Biochemist: What is the target?

Structural biologist: An Arc family DNA-binding protein from Rhizobium meliloti. The site is a long helical stretch toward its C-terminus, where hydrophobic side chains mix with polar and charged ones.

Biochemist: The target sequence is MTERVQFKLMIPSDLKEALESAAHENRRSLSAEIIHRLSASIEADTAEKKEVDAAPLKDLDDAAESLSSINAKYEALLADAQAIHRAYTATMKKLLKDDKTS

The starting design, a 93-residue minibinder, is NKKELLIKLIEAYIFAIEKILKKMQEIIKEYMQLYMMIVKMQKKYPSEEAAQAVKQVEKQIQTRYEQIDKAKKFFEKEKKETEKLKEELKKKQ

Here is the predicted structure of the unmutated complex.
């Protein structure tokens, strides 16, 4: 639990009025409304920065590696399928040709 | 006899095609899972550089999905035609 400290600041009157209206709607004091909004803003900035700085590189590396692995599986399967199809076609052609030439 | 050899060859080919089709479906599922992950990454990381990299991977996945879907349809047709040939050979006896 963080110690609370007191400080003073000056804000535009229209901003103060908007915050007072929001605090009333949220059933909390003006101070609590301001603290809530500032805390949420800092938490959003911190969370976004951590994810942007570290997660994109790791996630991109993981995705590229996964794509490469899946592509390799597909290419191997296609090569096997093509070989099977060619072997079947050639063998059937030979067997049917022997019928006709005898 | 030769008819028995033809039927055995056809049955082996149908079995091989069935295994190929099953593996193609598994690979399609892997591409779809990666695609869903890429969509989540775009939503999470709005930077222009990350979005471009994600979009390039997405484009490759879509191209591969289209390729394997065409190959799958080719072998589905091949299986159907080969099954018809098998039944015709059995009826001539």
């Amino acid at each position: 639990m963080t110690e609370r400290v007191q400080f003073k600041l000056m804000i535009p009157s229209d901003l103060k009025e908007a915050l007072e209206s929001a605090a009333h709607e949220n059933r909390r004091s003006l101070s609590a409304e301001i603290i809530h909004r500032l805390s949420a803003s800092i938490e959003a900035d911190t969370a976004e920065k951590k994810e942007v700085d570290a997660a994109p590189l790791k996630d991109l590396d993981d995705a590229a590696e996964s794509l490469s692995s899946i592509n390799a599986k597909y290419e191997a399967l296609l090569a096997d399928a093509q070989a099977i199809h060619r072997a079947y076609t050639a063998t059937m052609k030979k067997l049917l040709k022997d019928d006709k030439t005898s | 006899n030769k008819k028995e050899l033809l039927i055995k060859l056809i049955e082996a080919y149908i079995f091989a095609i069935e295994k190929i089709l099953k593996k193609m479906q598994e690979i399609i599922k892997e591409y779809m899972q990666l695609y869903m992950m890429i969509v989540k990454m775009q939503k999470k990381y709005p930077s222009e550089e990350a979005a471009q990299a994600v979009k390039q991977v997405e484009k490759q996945i879509q191209t591969r999905y289209e390729q394997i879907d065409k190959a799958k349809k080719f072998f589905e047709k091949e299986k159907k035609e080969t099954e018809k040939l098998k039944e015709e050979l059995k009826k001539k006896q």

Structural biologist: The binder lays its first helix along the site, supported by its second. All structures and binding outcomes here are computed, not measured. Each variant is compared with the working design, the best so far, and replaces it only if superior.

Biochemist: What about the binder mutations E49→Y and A53→L in helix 2? E49 has no stable target contact, and A53 touches target L60.

Structural biologist: Predicted affinity increases, and this becomes the working design. Y49 lies against target L57 and L60 and hydrogen-bonds to D61, while L53 reaches L60 and A64. Together they probably cover more of this hydrophobic patch.

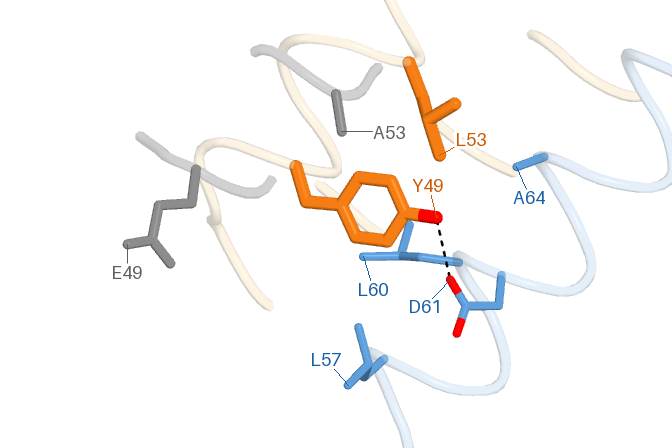
E49→Y and A53→L beside target L57, L60, D61 and A64, with old side chains gray, new ones orange and target residues blue. Here and below, any dashes link polar atoms that lie close in one sampled model; the description keeps to bonds found in a majority of the models.

Biochemist: And K40→A, Q67→D and T82→N? K40 has no lasting contact, Q67 hydrogen-bonds to target Y74, and T82 touches target Y88.

Structural biologist: Predicted binding is essentially unchanged. A40 remains uninvolved, D67 only grazes Y74, and N82 adds a hydrogen bond to Y88. Gains and losses may cancel.

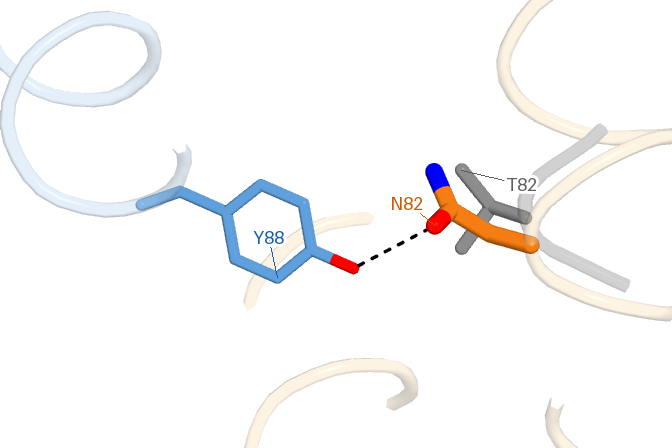
T82→N beside target Y88.

Biochemist: In helix 1, L6→V, L9→K and E30→L? L6 touches target M92 and L95; L9 meets Y88, T91 and M92; E30 contacts I70 and forms a salt bridge with K73.

Structural biologist: The set is predicted to be harmless. V6 keeps L95, K9 merely brushes T91, and L30 keeps I70 without the bridge. A new salt bridge from binder K3 to target D99 may compensate.

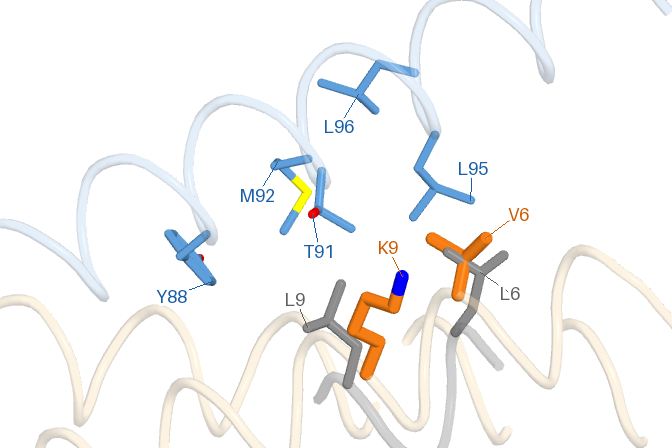
L6→V and L9→K near target Y88, T91, M92, L95 and L96.

Biochemist: What of L9→P, Q56→M and F74→L? Besides L9's contacts, binder Q56 grazes target L67, and binder F74 touches target H85.

Structural biologist: Predicted affinity stays about level. P9 loses those contacts, M56 rests on L67, and L74 keeps H85. Proline usually disturbs helices, and the contacts don't explain this tolerance.

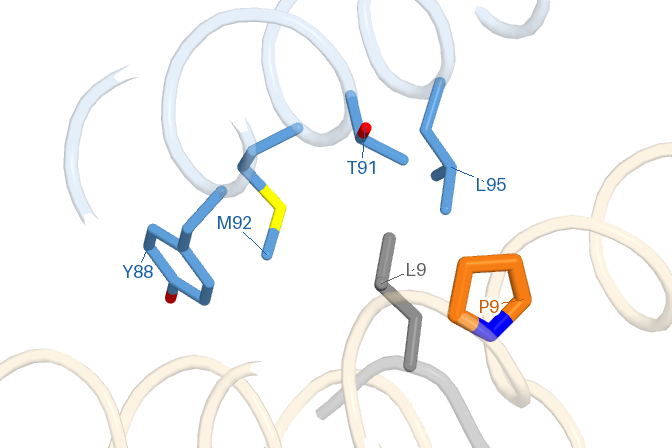
L9→P near target Y88, T91, M92 and L95.

Biochemist: Take I38→V and M41→F. I38 touches target A63, and M41 lies against target D59 and L60.

Structural biologist: The modelled interface holds steady. V38 hardly reaches A63, while F41 keeps both partners, suggesting room for a ring.

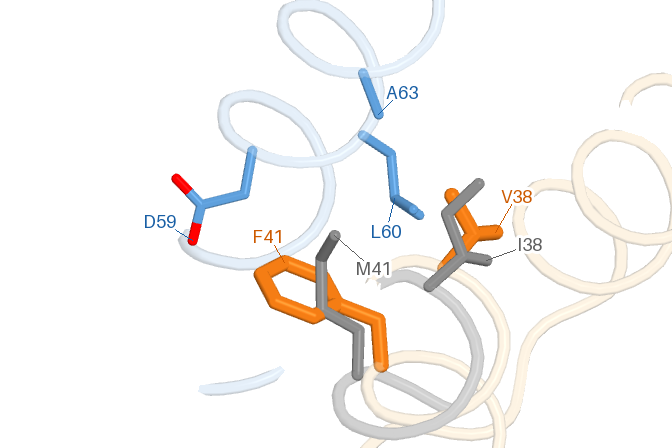
I38→V and M41→F beside target D59, L60 and A63.

Biochemist: How about L6→M, beside target M92 and L95, with M41→I, beside target D59 and L60?

Structural biologist: They are predicted to be harmless. M6 extends to target L96, while I41 retains only L60, perhaps an even trade.

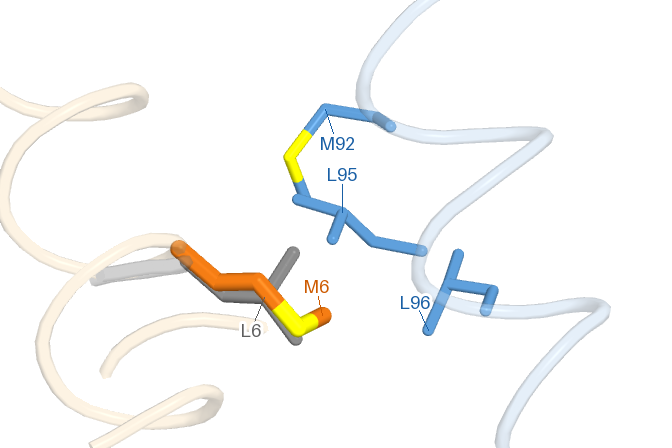
L6→M beside target M92, L95 and L96.

Biochemist: And Y49→R with Q56→E? Y49 contacts target L57, L60 and D61, and Q56 skims target L67.

Structural biologist: Predicted binding is about the same. R49 loses L57 but keeps L60 and forms a salt bridge with D61; E56 leans on L67. Arginine's long stem and charged tip plausibly stand in for tyrosine's ring and hydroxyl.

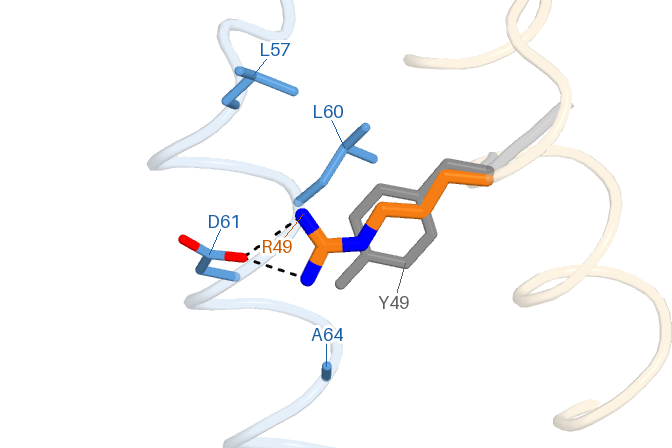
Y49→R near target L57, L60, D61 and A64, with the old binder laid onto the new pose.

Biochemist: What happens with L6→W and E78→Q? L6 sits against target M92 and L95, and E78 hydrogen-bonds to target H85.

Structural biologist: The variant is comparable by the score. W6 keeps both partners, while Q78 has no stable contact. Position 6 seems accommodating, and that hydrogen bond dispensable.

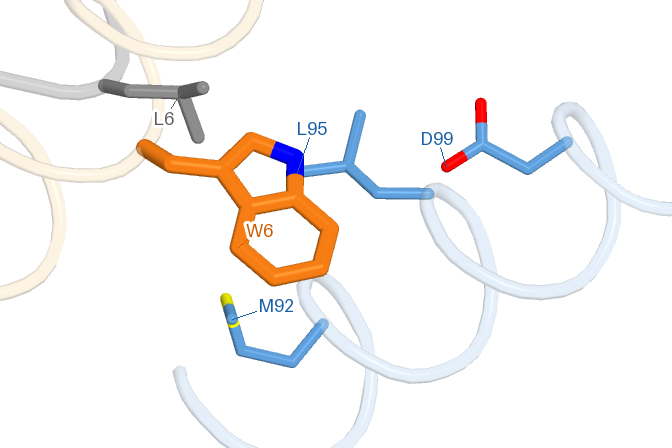
L6→W near target M92, L95 and D99, with the old binder laid onto the new pose.

Biochemist: Consider K2→R, Y31→N and L53→F. K2 touches target L95, hydrogen-bonds to its backbone and pairs with D99. Y31 contacts target L67 and I70 and hydrogen-bonds to N71. L53 meets target L60 and A64.

Structural biologist: The modelled interface deteriorates, so the working design stays. R2 only touches D99, N31 scarcely reaches I70, and F53 loses A64. Removing the central tyrosine is a plausible cause, but all three positions lose contacts.

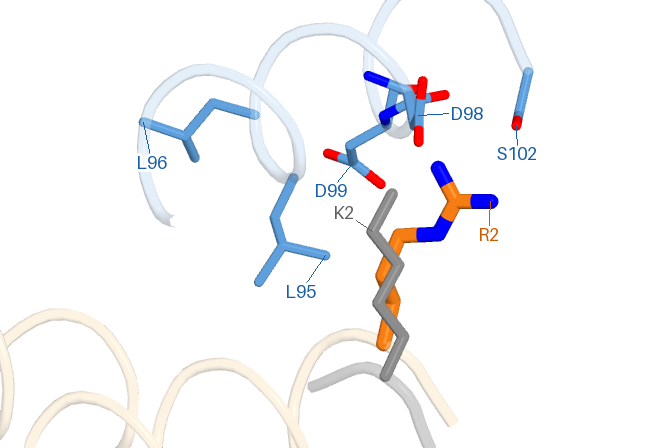
K2→R near target L95, L96, D98, D99 and S102.

Biochemist: What about Y13→F and E30→Q? Y13 lies against target I84, H85 and Y88, hydrogen-bonding to H85; E30 meets target I70 and K73.

Structural biologist: Predicted affinity is largely unchanged. F13 loses H85 but touches target I84, A87, Y88 and T91, and Q30 keeps only I70. Neither the hydroxyl nor the salt bridge appears essential.

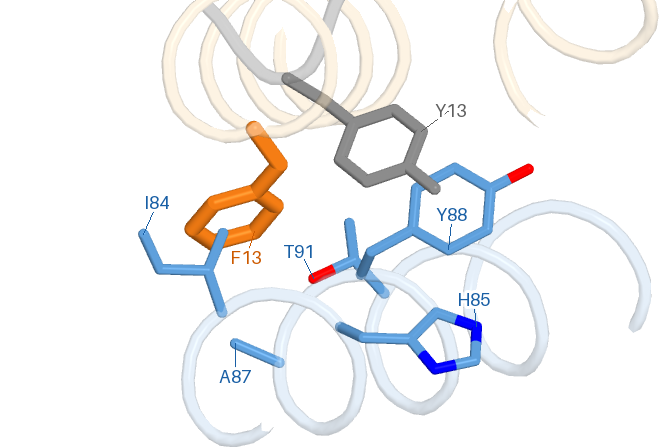
Y13→F among target I84, H85, A87, Y88 and T91.

Biochemist: And K2→I, L6→M and T82→N? K2 engages target L95 and D99, L6 touches M92 and L95, and T82 touches Y88.

Structural biologist: The combination is predicted to be helpful and becomes the working design. I2 contacts target L95, D98 and D99; M6 spans M92, L95, L96 and D99; N82 hydrogen-bonds to Y88. Binder K3 also gains a salt bridge with D99. Fuller coverage of the helix end probably helps. L6→M and T82→N both appear in earlier neutral variants, which hints at K2→I or the combination, but nothing isolates either.

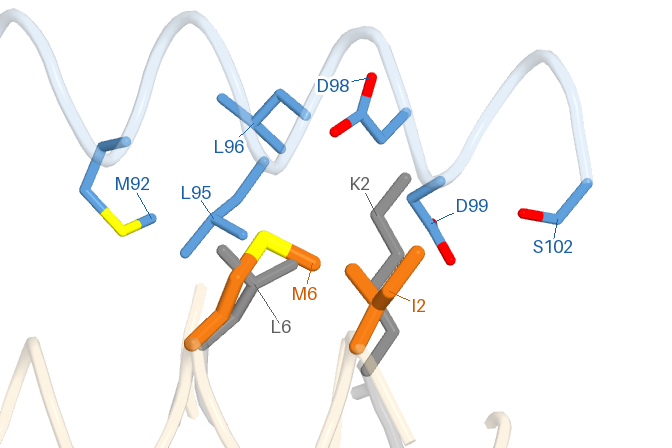
K2→I and L6→M near target M92, L95, L96, D98, D99 and S102.

Biochemist: On that background, M24→V and Y31→W? M24 touches target Y74, L77 and L78, and Y31 meets L67, I70 and N71.

Structural biologist: Predicted binding is reduced. V24 reaches only L77. W31 keeps I70 and the N71 hydrogen bond but trades L67 for Y74, and binder R64 loses its bond to N71. Valine may be too short, tryptophan too bulky, or both.

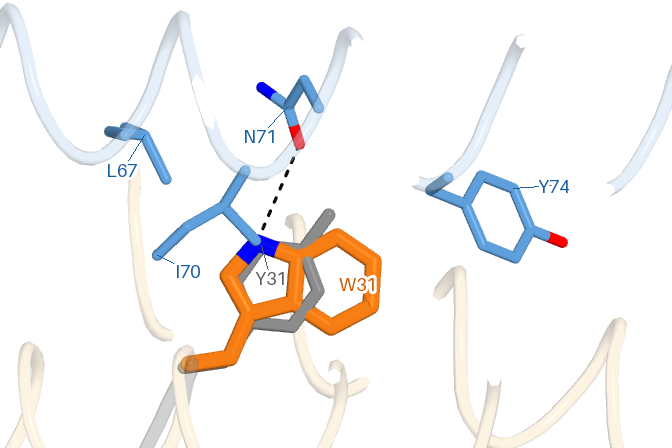
Y31→W near target L67, I70, N71 and Y74.

Biochemist: What of I17→R and L34→R? I17 rests on target A81 and I84, and L34 on A63, S66, L67 and I70.

Structural biologist: The pair is predicted to be harmful. R17 only grazes target A81, I84 and H85. R34 hydrogen-bonds to S66 and keeps L67, but loses A63 and I70. These largely nonpolar surfaces probably suit a charged group poorly.

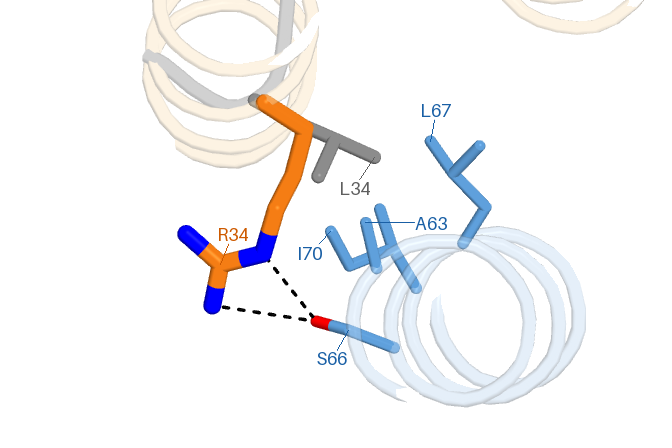
L34→R near target A63, S66, L67 and I70.

Biochemist: And Y13→S with S47→W? Y13 contacts target I84, H85 and Y88, while S47, in the binder's loop, brushes target L60.

Structural biologist: Predicted affinity decreases. S13 retains only Y88, and W47 finds no stable partner. Serine likely leaves bare the surface that a ring covers.

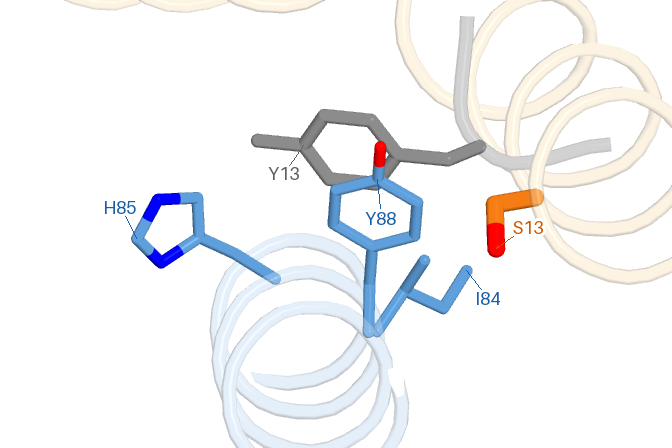
Y13→S near target I84, H85 and Y88.

Biochemist: Suppose Y13→S comes with M37→I instead, where M37 touches target A63?

Structural biologist: That variant is inferior by the score. S13 again keeps only Y88, and I37 loses A63. The shared mutation, set against the tolerated phenylalanine, suggests that the ring matters, though serine never appears alone.

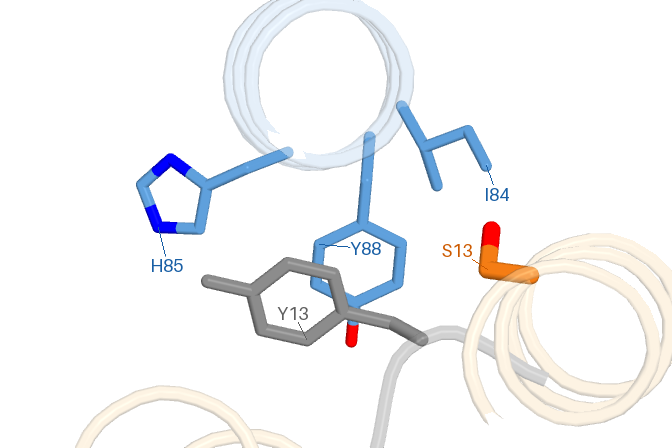
Y13→S in this variant, near target I84, H85 and Y88.

Biochemist: How about E30→K and R64→Q? E30 touches target I70 and pairs with K73. R64 hydrogen-bonds to target N71, touches Y74 and forms a salt bridge with E75.

Structural biologist: The modelled interface deteriorates. K30 puts a positive charge near K73, and Q64 keeps only Y74. Since uncharged residues at 30 are tolerated, repulsion or the loss of R64's polar contacts is a likelier cause than the missing K73 bridge.

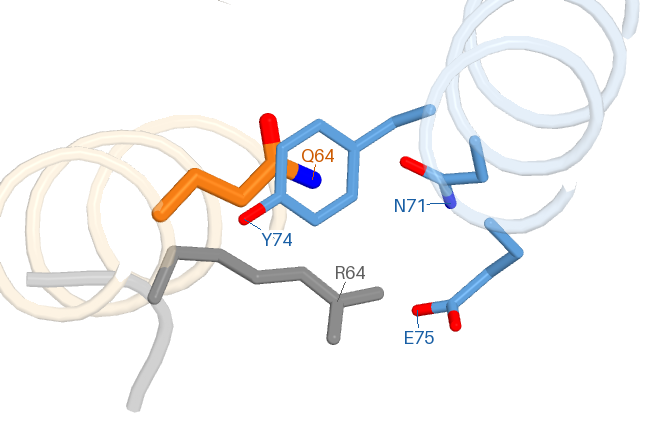
R64→Q near target N71, Y74 and E75.

Biochemist: And Y45→N with A71→M? Y45, in the loop, touches target V52 and P56; binder A71 has no stable contact.

Structural biologist: Predicted binding is roughly unchanged. N45 just skims target A55, while M71 reaches target L78, possibly offsetting the loss.

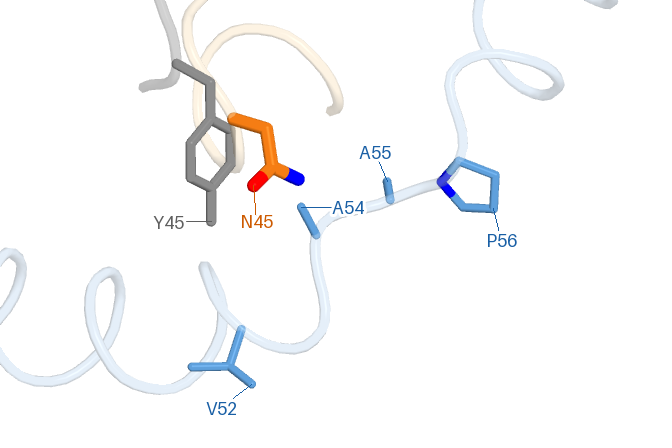
Y45→N near target V52, A54, A55 and P56.

Biochemist: What about E30→D and Q56→V? E30 meets target I70 and K73, and Q56 grazes target L67.

Structural biologist: They are predicted to be harmless, and the working design stays. D30 keeps I70 without the salt bridge, and V56 remains marginal at L67. Again the bridge seems optional.

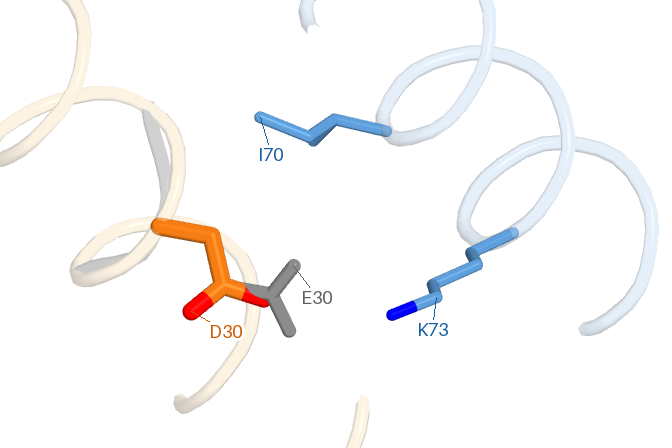
E30→D beside target I70 and K73.

Biochemist: Which design is best overall?

Structural biologist: The one carrying K2→I, L6→M, E49→Y, A53→L and T82→N. It is superior to the start by the score, with a confidently predicted interface. Its sequence is NIKELMIKLIEAYIFAIEKILKKMQEIIKEYMQLYMMIVKMQKKYPSEYAAQLVKQVEKQIQTRYEQIDKAKKFFEKEKKENEKLKEELKKKQ

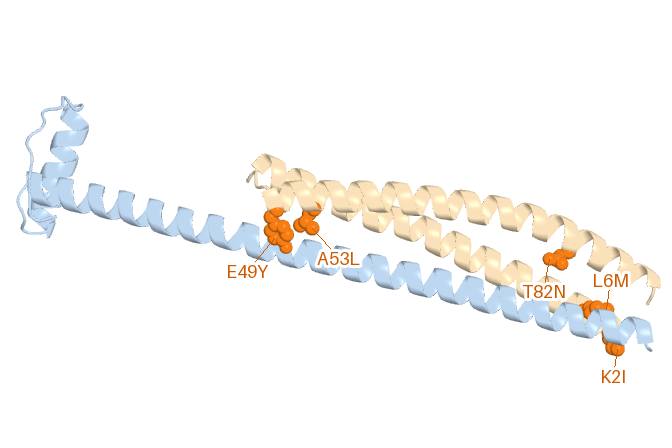
The whole final complex, with the target pale blue, the binder pale orange and side chains that differ from the start as orange spheres.

Biochemist: So what does this target want from a binder?

Structural biologist: The predictions favor a long hydrophobic stripe, although combined mutations leave individual credit uncertain. On the binder, that means an aromatic ring at 13 against target I84 and Y88, nonpolar side chains at 17, 24 and 34, and tyrosine at 31 by target L67, I70 and N71. Binder R64 supplies polar contacts to target N71 and E75.

At one end, they favor leucine at 53 with tyrosine or arginine at 49, covering target L60 and bonding to D61. At the other, they favor isoleucine at 2 and methionine at 6 around target L95, together with asparagine at 82 by target Y88. Binder positions 9, 41 and 56 appear permissive.

The predictions argue against serine at 13, arginine at 17 and 34, shortening 24, replacing the tyrosine at 31, and lysine facing target K73 combined with the loss of binder R64.